# Reading a nanobody interface with Ecp2, one substitution at a time

The surface covered by this nanobody combined a hydrophobic loop, an adjoining helix and a polar stretch rich in serines and acidic residues. It belonged to an Ecp2 effector protein domain-containing protein from Hypocreomycetidae.

Target sequence: MQLSSFTTTLALAATALASPACNKPNPNPNPSPSPNGVSGKDTNGSIFMFGDLGNCRSAFRDHGACGLSTYFKDIDPDKLSLVALPSGIFDPHGQAQNNKLCGKVITMTYNGVSKQAVVADENKSSEQSIDMCLDMWEAFGGRDGDGTLLKGIEWSIAA

Starting nanobody: QVQLVESGGGLVQAGGSLRLSCAVSGRTFSLIVLGWFRQAPGKEREFVAGILTDNGFTYVADSAKGRFTISRDNAKNSVYLQMDSLKPEDTALYYCAADSSRRYIGGKGPEFVNYWGQGTQVTVSS

Residues were numbered sequentially along each chain, without an antibody numbering scheme. At the start, the nanobody's CDR1 loop touched target Ser125, and CDR2 lay against target Phe48, Met49, Ala59 and His63. CDR3 spanned the target's hydrophobic loop (Phe48 to Phe50), its polar stretch (Asp121 to Asp131) and its loop around Gly147.

Nothing was measured in a laboratory: structures and outcomes alike were computed predictions. Each mutant was compared with the template, meaning the best design up to that point.

## p.Ser101Lys

In CDR3, p.Ser101Lys was predicted to be advantageous. Like serine, lysine hydrogen-bonded through its backbone to target Ser125 and Glu127, so its own contacts did not explain the gain. Elsewhere, binder Ile105 gained packing and a backbone hydrogen bond with target Phe48, and binder Tyr59 met target Asp52, while binder Lys108 left target Gly145. This mutant became the template.

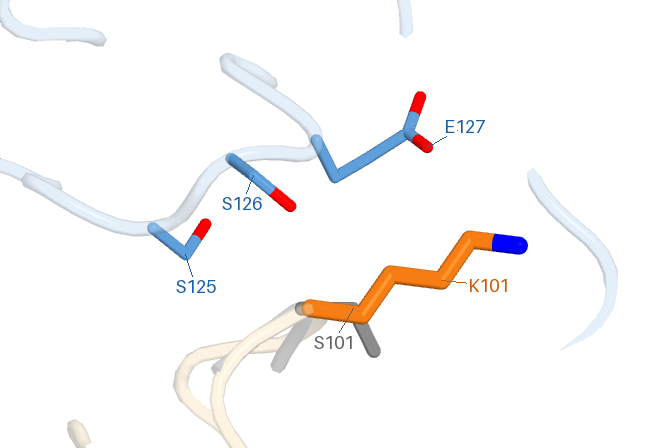
The p.Ser101Lys site, with the old side chain gray, the new one orange, and target Ser125, Ser126 and Glu127 blue. The close-ups each come from a single predicted structure, whose polar contacts are dashed; some don't hold up in repeat predictions, and the text doesn't count them.

## p.Phe57Glu

The CDR2 substitution p.Phe57Glu ranked far lower than the template. Phenylalanine had rested against target Met49, Ala59 and His63, whereas the mutant could not be placed reliably. A carboxylate was probably a poor match for this largely nonpolar patch.

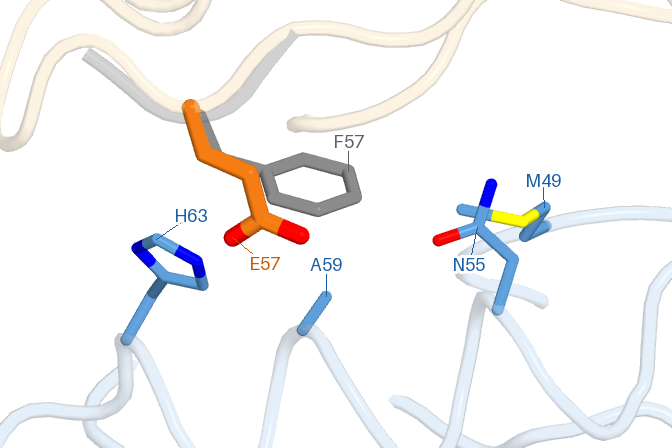
The p.Phe57Glu mutant laid onto the template's pose, beside target Met49, Ala59 and His63.

## p.Ser100Thr

Binding was predicted to be impaired by p.Ser100Thr in CDR3. Threonine kept serine's backbone hydrogen bond to target Ser126 and added another to the same residue. These contacts did not explain the decline, although a branched side chain may have strained the loop.

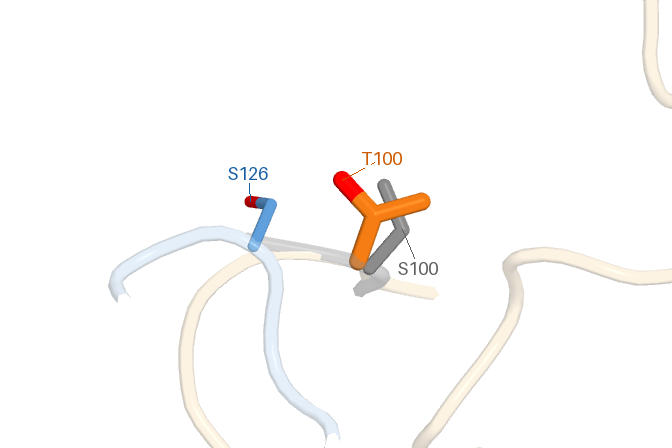
The p.Ser100Thr substitution next to target Ser126.

## p.Tyr104Gly

The CDR3 mutant p.Tyr104Gly ranked much lower. Tyrosine had lain against target Phe48 and Phe50; glycine only grazed Phe48, and binder Ile105 also lost its packing there. Removing the ring probably left the hydrophobic loop poorly covered and made CDR3 more flexible.

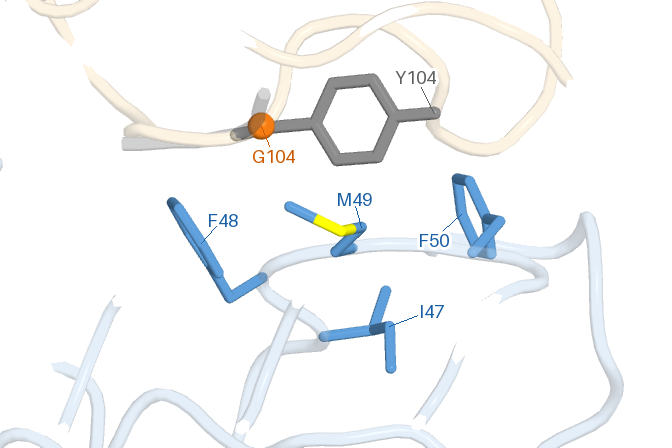
The p.Tyr104Gly site with target Ile47, Phe48, Met49 and Phe50.

## p.Arg102Ser

Also in CDR3, p.Arg102Ser was predicted to be severely damaging. Arginine had reached along target Glu127 and Leu149 and hydrogen-bonded to the backbone of Gly147, whereas serine merely brushed target Ser125.

Binder Lys101 gained packing against target Glu127, but binder Tyr59 and Arg103 lost theirs against target Asp52 and Asn123, respectively. The backbone bond from binder Ile105 to target Phe48 also disappeared, suggesting that arginine helped seat the wider interface.

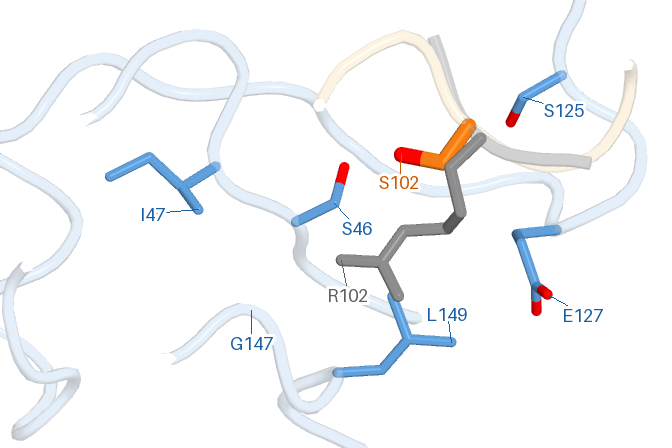
The p.Arg102Ser site with target Ser125, Glu127, Gly147 and Leu149.

## p.Arg102Ala

With p.Arg102Ala, the design ranked far lower, and no dependable binding arrangement emerged. A methyl group offered neither arginine's reach toward target Leu149 nor a hydrogen-bond donor for target Gly147, which plausibly accounted for the drop.

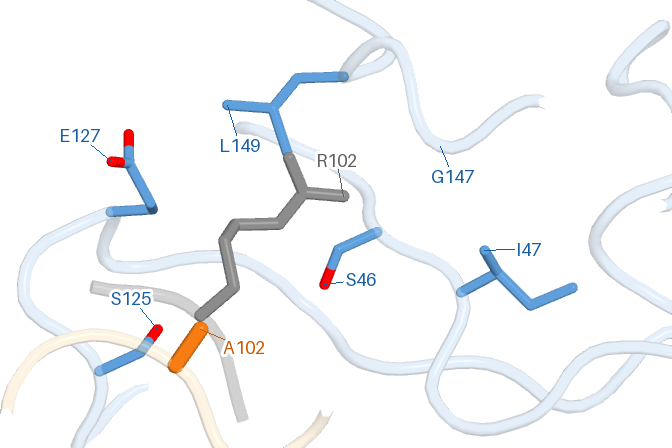
The p.Arg102Ala substitution near target Glu127, Gly147 and Leu149.

## p.Arg102Tyr

The substitution p.Arg102Tyr was predicted to impair binding greatly. The nanobody's placement became uncertain, leaving no new contacts to interpret. Bulk and a hydroxyl group apparently could not replace arginine's flexible chain and charged tip beside target Glu127 and Gly147.

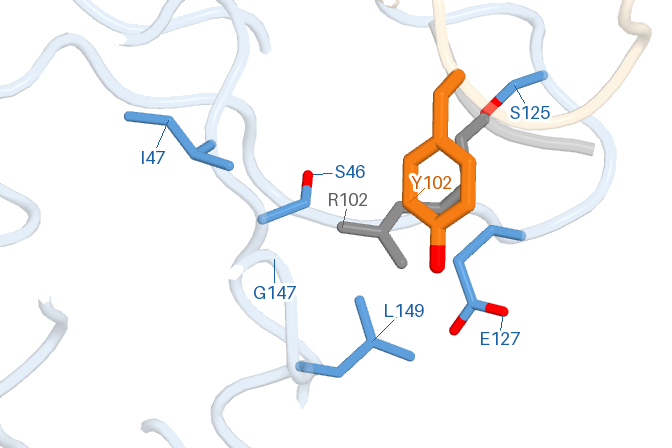
The p.Arg102Tyr mutant superimposed on the template's pose, near target Glu127, Gly147 and Leu149.

## p.Ile105Ser

Further along CDR3, p.Ile105Ser ranked far below the template. Isoleucine had held target Phe48 through both packing and a backbone hydrogen bond. Serine made only glancing contact with target Phe48 and Met49, and binder Tyr104 lost its packing against Phe48. The hydrophobic side chain probably helped position both its own backbone and the neighboring ring.

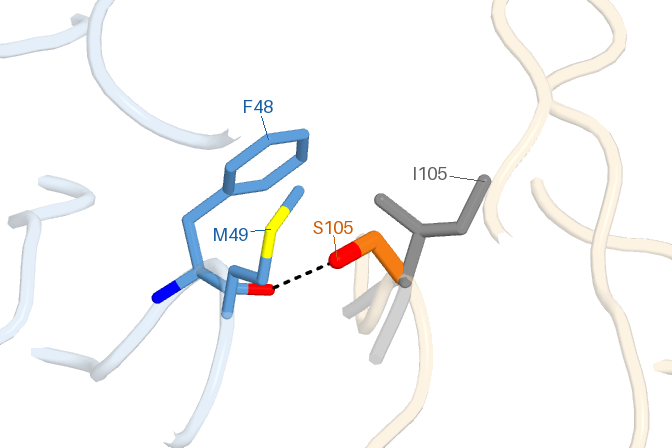
The p.Ile105Ser site beside target Phe48 and Met49.

## p.Arg103Asn

The CDR3 substitution p.Arg103Asn was predicted to be highly damaging. Arginine had leaned on target Phe48 and Asn123 and formed a salt bridge with Asp121. The mutant had no trustworthy modelled position, perhaps because short, neutral asparagine could supply neither that reach nor that charge.

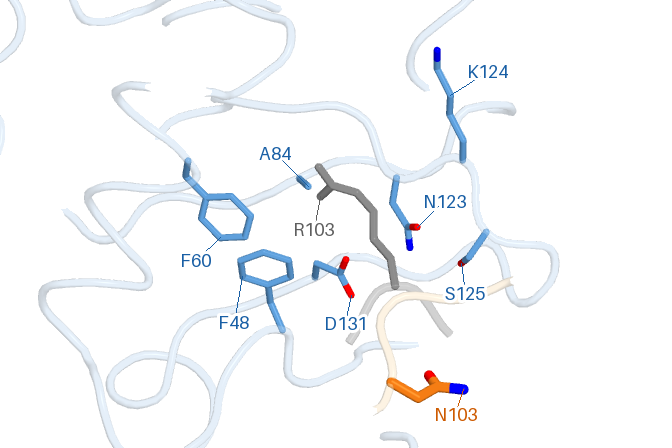
The p.Arg103Asn mutant laid onto the template's pose, among target Phe48, Asn123 and Asp131.

## p.Ile32Arg

In CDR1, p.Ile32Arg ranked much lower. Isoleucine had fitted against target Ser125, which arginine scarcely touched. Binder Lys101 lost its hydrogen bond to that serine, and binder Phe57 and Tyr59 lost packing against target Met49 and Asp52, respectively. The long, charged side chain may have nudged the other loops out of place.

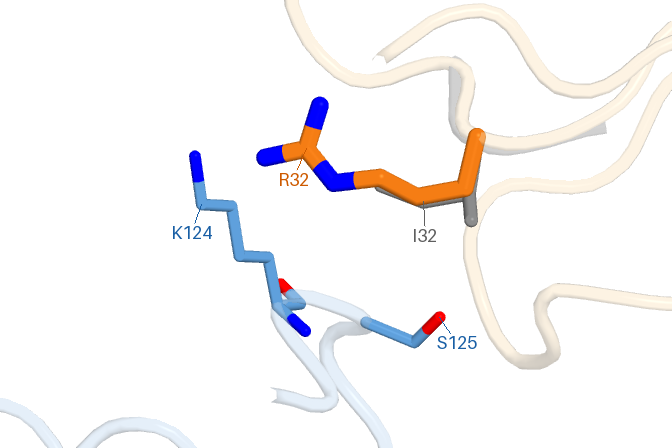
The p.Ile32Arg substitution beside target Lys124 and Ser125.

## p.Tyr59Leu

The CDR2 substitution p.Tyr59Leu was predicted to improve binding. Tyrosine had contacted target Met49, Asp52 and Asn55, with a hydrogen bond to Asp52. Leucine kept only the contacts with target Met49 and Asn55, while binder Tyr104 gained one with target Ile47.

The smaller hydrophobic residue may have let the surfaces settle together, outweighing the lost hydrogen bond. Leu59 was carried forward with Lys101 in the new template.

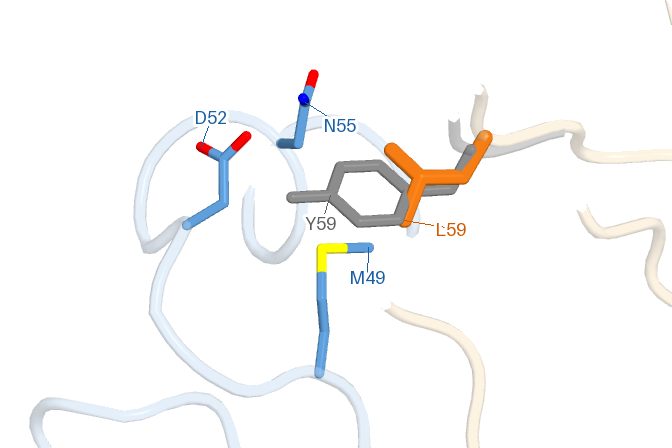
The p.Tyr59Leu site with target Met49, Asp52 and Asn55.

## p.Phe57Trp

Nearby in CDR2, p.Phe57Trp ranked far lower than this template. Tryptophan touched target Met49, Ala59 and His63 just as phenylalanine had, so the contacts offered no explanation. Together with the glutamate result, this suggested a patch sensitive to size as well as polarity.

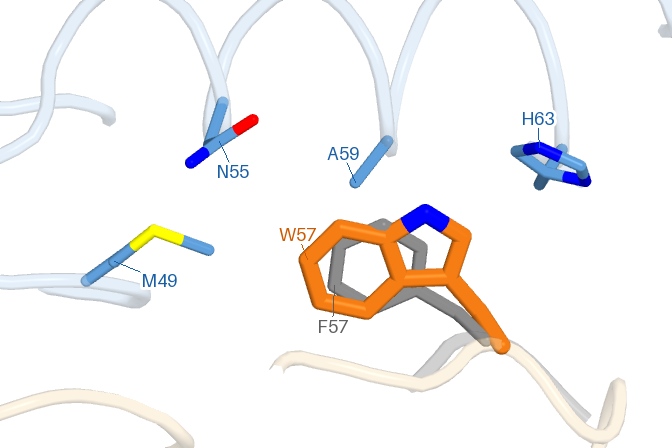
The p.Phe57Trp substitution beside target Met49, Ala59 and His63.

## p.Ser100Gly

In CDR3, p.Ser100Gly was predicted to be tolerated, ranking about level with the template. Here serine had only skimmed target Ser125 and Ser126. Glycine formed a backbone hydrogen bond with Ser126, and binder Asn55 gained packing against target His63. The serine side chain thus seemed dispensable, but the template stayed unchanged.

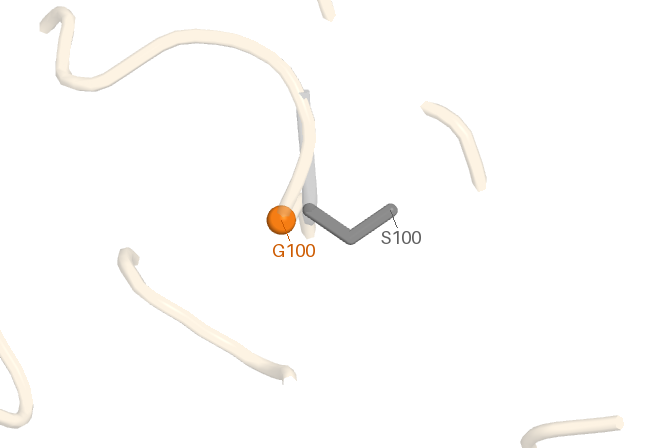
The p.Ser100Gly site, with no target residue near enough to be drawn.

## p.Arg102Phe

A large loss of binding was predicted for p.Arg102Phe. Phenylalanine preserved arginine's packing against target Glu127 and Leu149 but lacked the hydrogen bond to Gly147. Binder Leu59 also lost contact with target Asn55, and binder Lys108 lost its salt bridge to target Asp144. Taken with serine, alanine and tyrosine, this implied a need for arginine's combination of length, charge and hydrogen bonding.

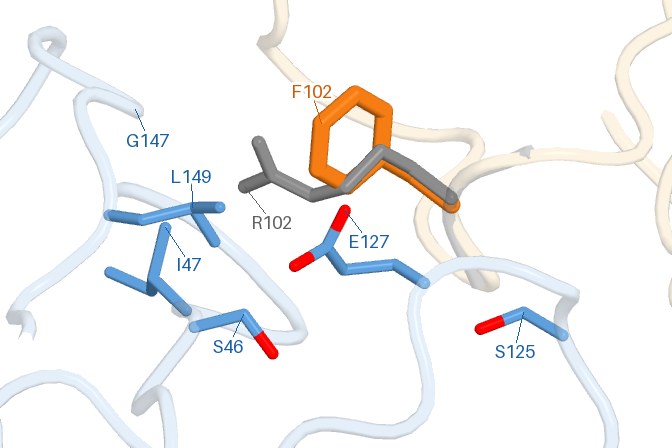
The p.Arg102Phe site with target Glu127, Gly147 and Leu149.

## p.Tyr104Gly alongside Leu59

Repeated on the template containing Leu59, p.Tyr104Gly ranked lower, though by less than before. Tyrosine had covered target Ile47, Phe48, Met49 and Phe50, whereas glycine hardly reached the first two. Binder Leu59 and Arg102 lost packing against target Asn55 and Glu127, respectively, and the salt bridge from binder Lys108 to target Asp144 broke. The ring appeared to matter in both backgrounds.

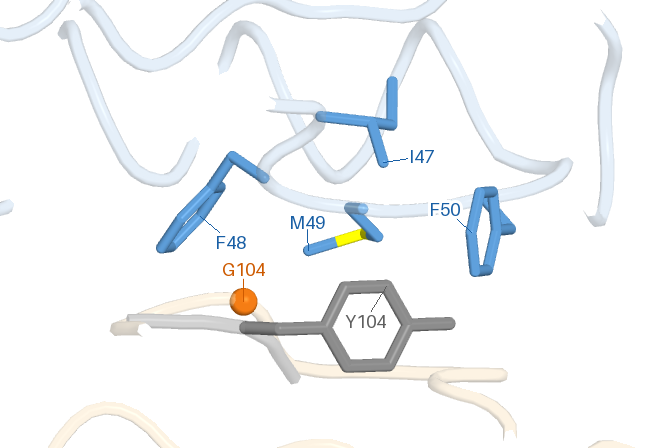
The p.Tyr104Gly substitution beside target Ile47, Phe48, Met49 and Phe50.

## p.Lys101Leu

The CDR3 substitution p.Lys101Leu was predicted to be very damaging. Leucine rested against target Glu127, but lysine's backbone hydrogen bonds to target Ser125 and Glu127 were gone. Binder Arg102 left target Glu127, Gly147 and Leu149 for contact with Phe48 and salt bridges with Asp121 and Asp131. The loop seemed to have rearranged, and the new salt bridges did not compensate.

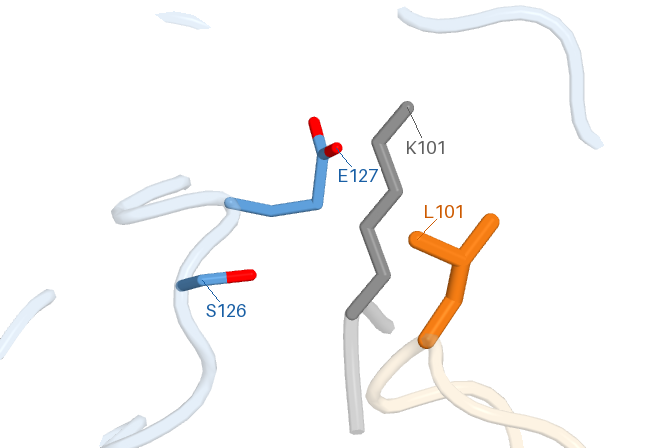
The p.Lys101Leu site next to target Ser126 and Glu127.

## The design carrying p.Ser101Lys and p.Tyr59Leu

The best design overall carried p.Ser101Lys and p.Tyr59Leu. It ranked far higher than the starting nanobody, and its interface was predicted with confidence.

Final nanobody: QVQLVESGGGLVQAGGSLRLSCAVSGRTFSLIVLGWFRQAPGKEREFVAGILTDNGFTLVADSAKGRFTISRDNAKNSVYLQMDSLKPEDTALYYCAADSKRRYIGGKGPEFVNYWGQGTQVTVSS

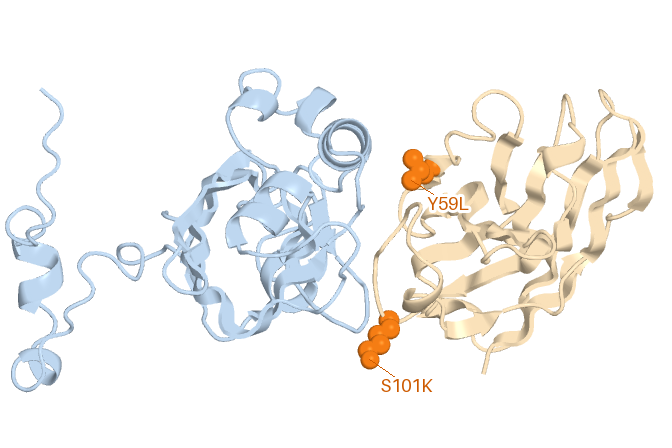
The whole final complex, with the target pale blue, the binder pale orange, and binder Leu59 and Lys101 as orange spheres.

## What the predictions favored

Around the target's hydrophobic loop and helix, the predictions favored well-sized nonpolar or aromatic binder residues: Phe57, Leu59, Tyr104 and Ile105. On the polar side, they favored binder Arg102 reaching the backbone of target Gly147, and binder Arg103 pairing with target Asp121 and Asp131. Beside target Ser125, binder Ile32 was preferred to arginine, and binder Lys101 to serine or leucine. Binder position 100 suited a small residue, either serine or glycine.

The predictions argued against replacing binder Arg102 or Arg103, introducing glutamate or tryptophan at 57, branching at 100, or stripping the large side chains from 104 and 105. Extra hydrogen bonds or salt bridges did not by themselves earn a higher rank, so each substitution was best judged together with its effect on neighboring contacts.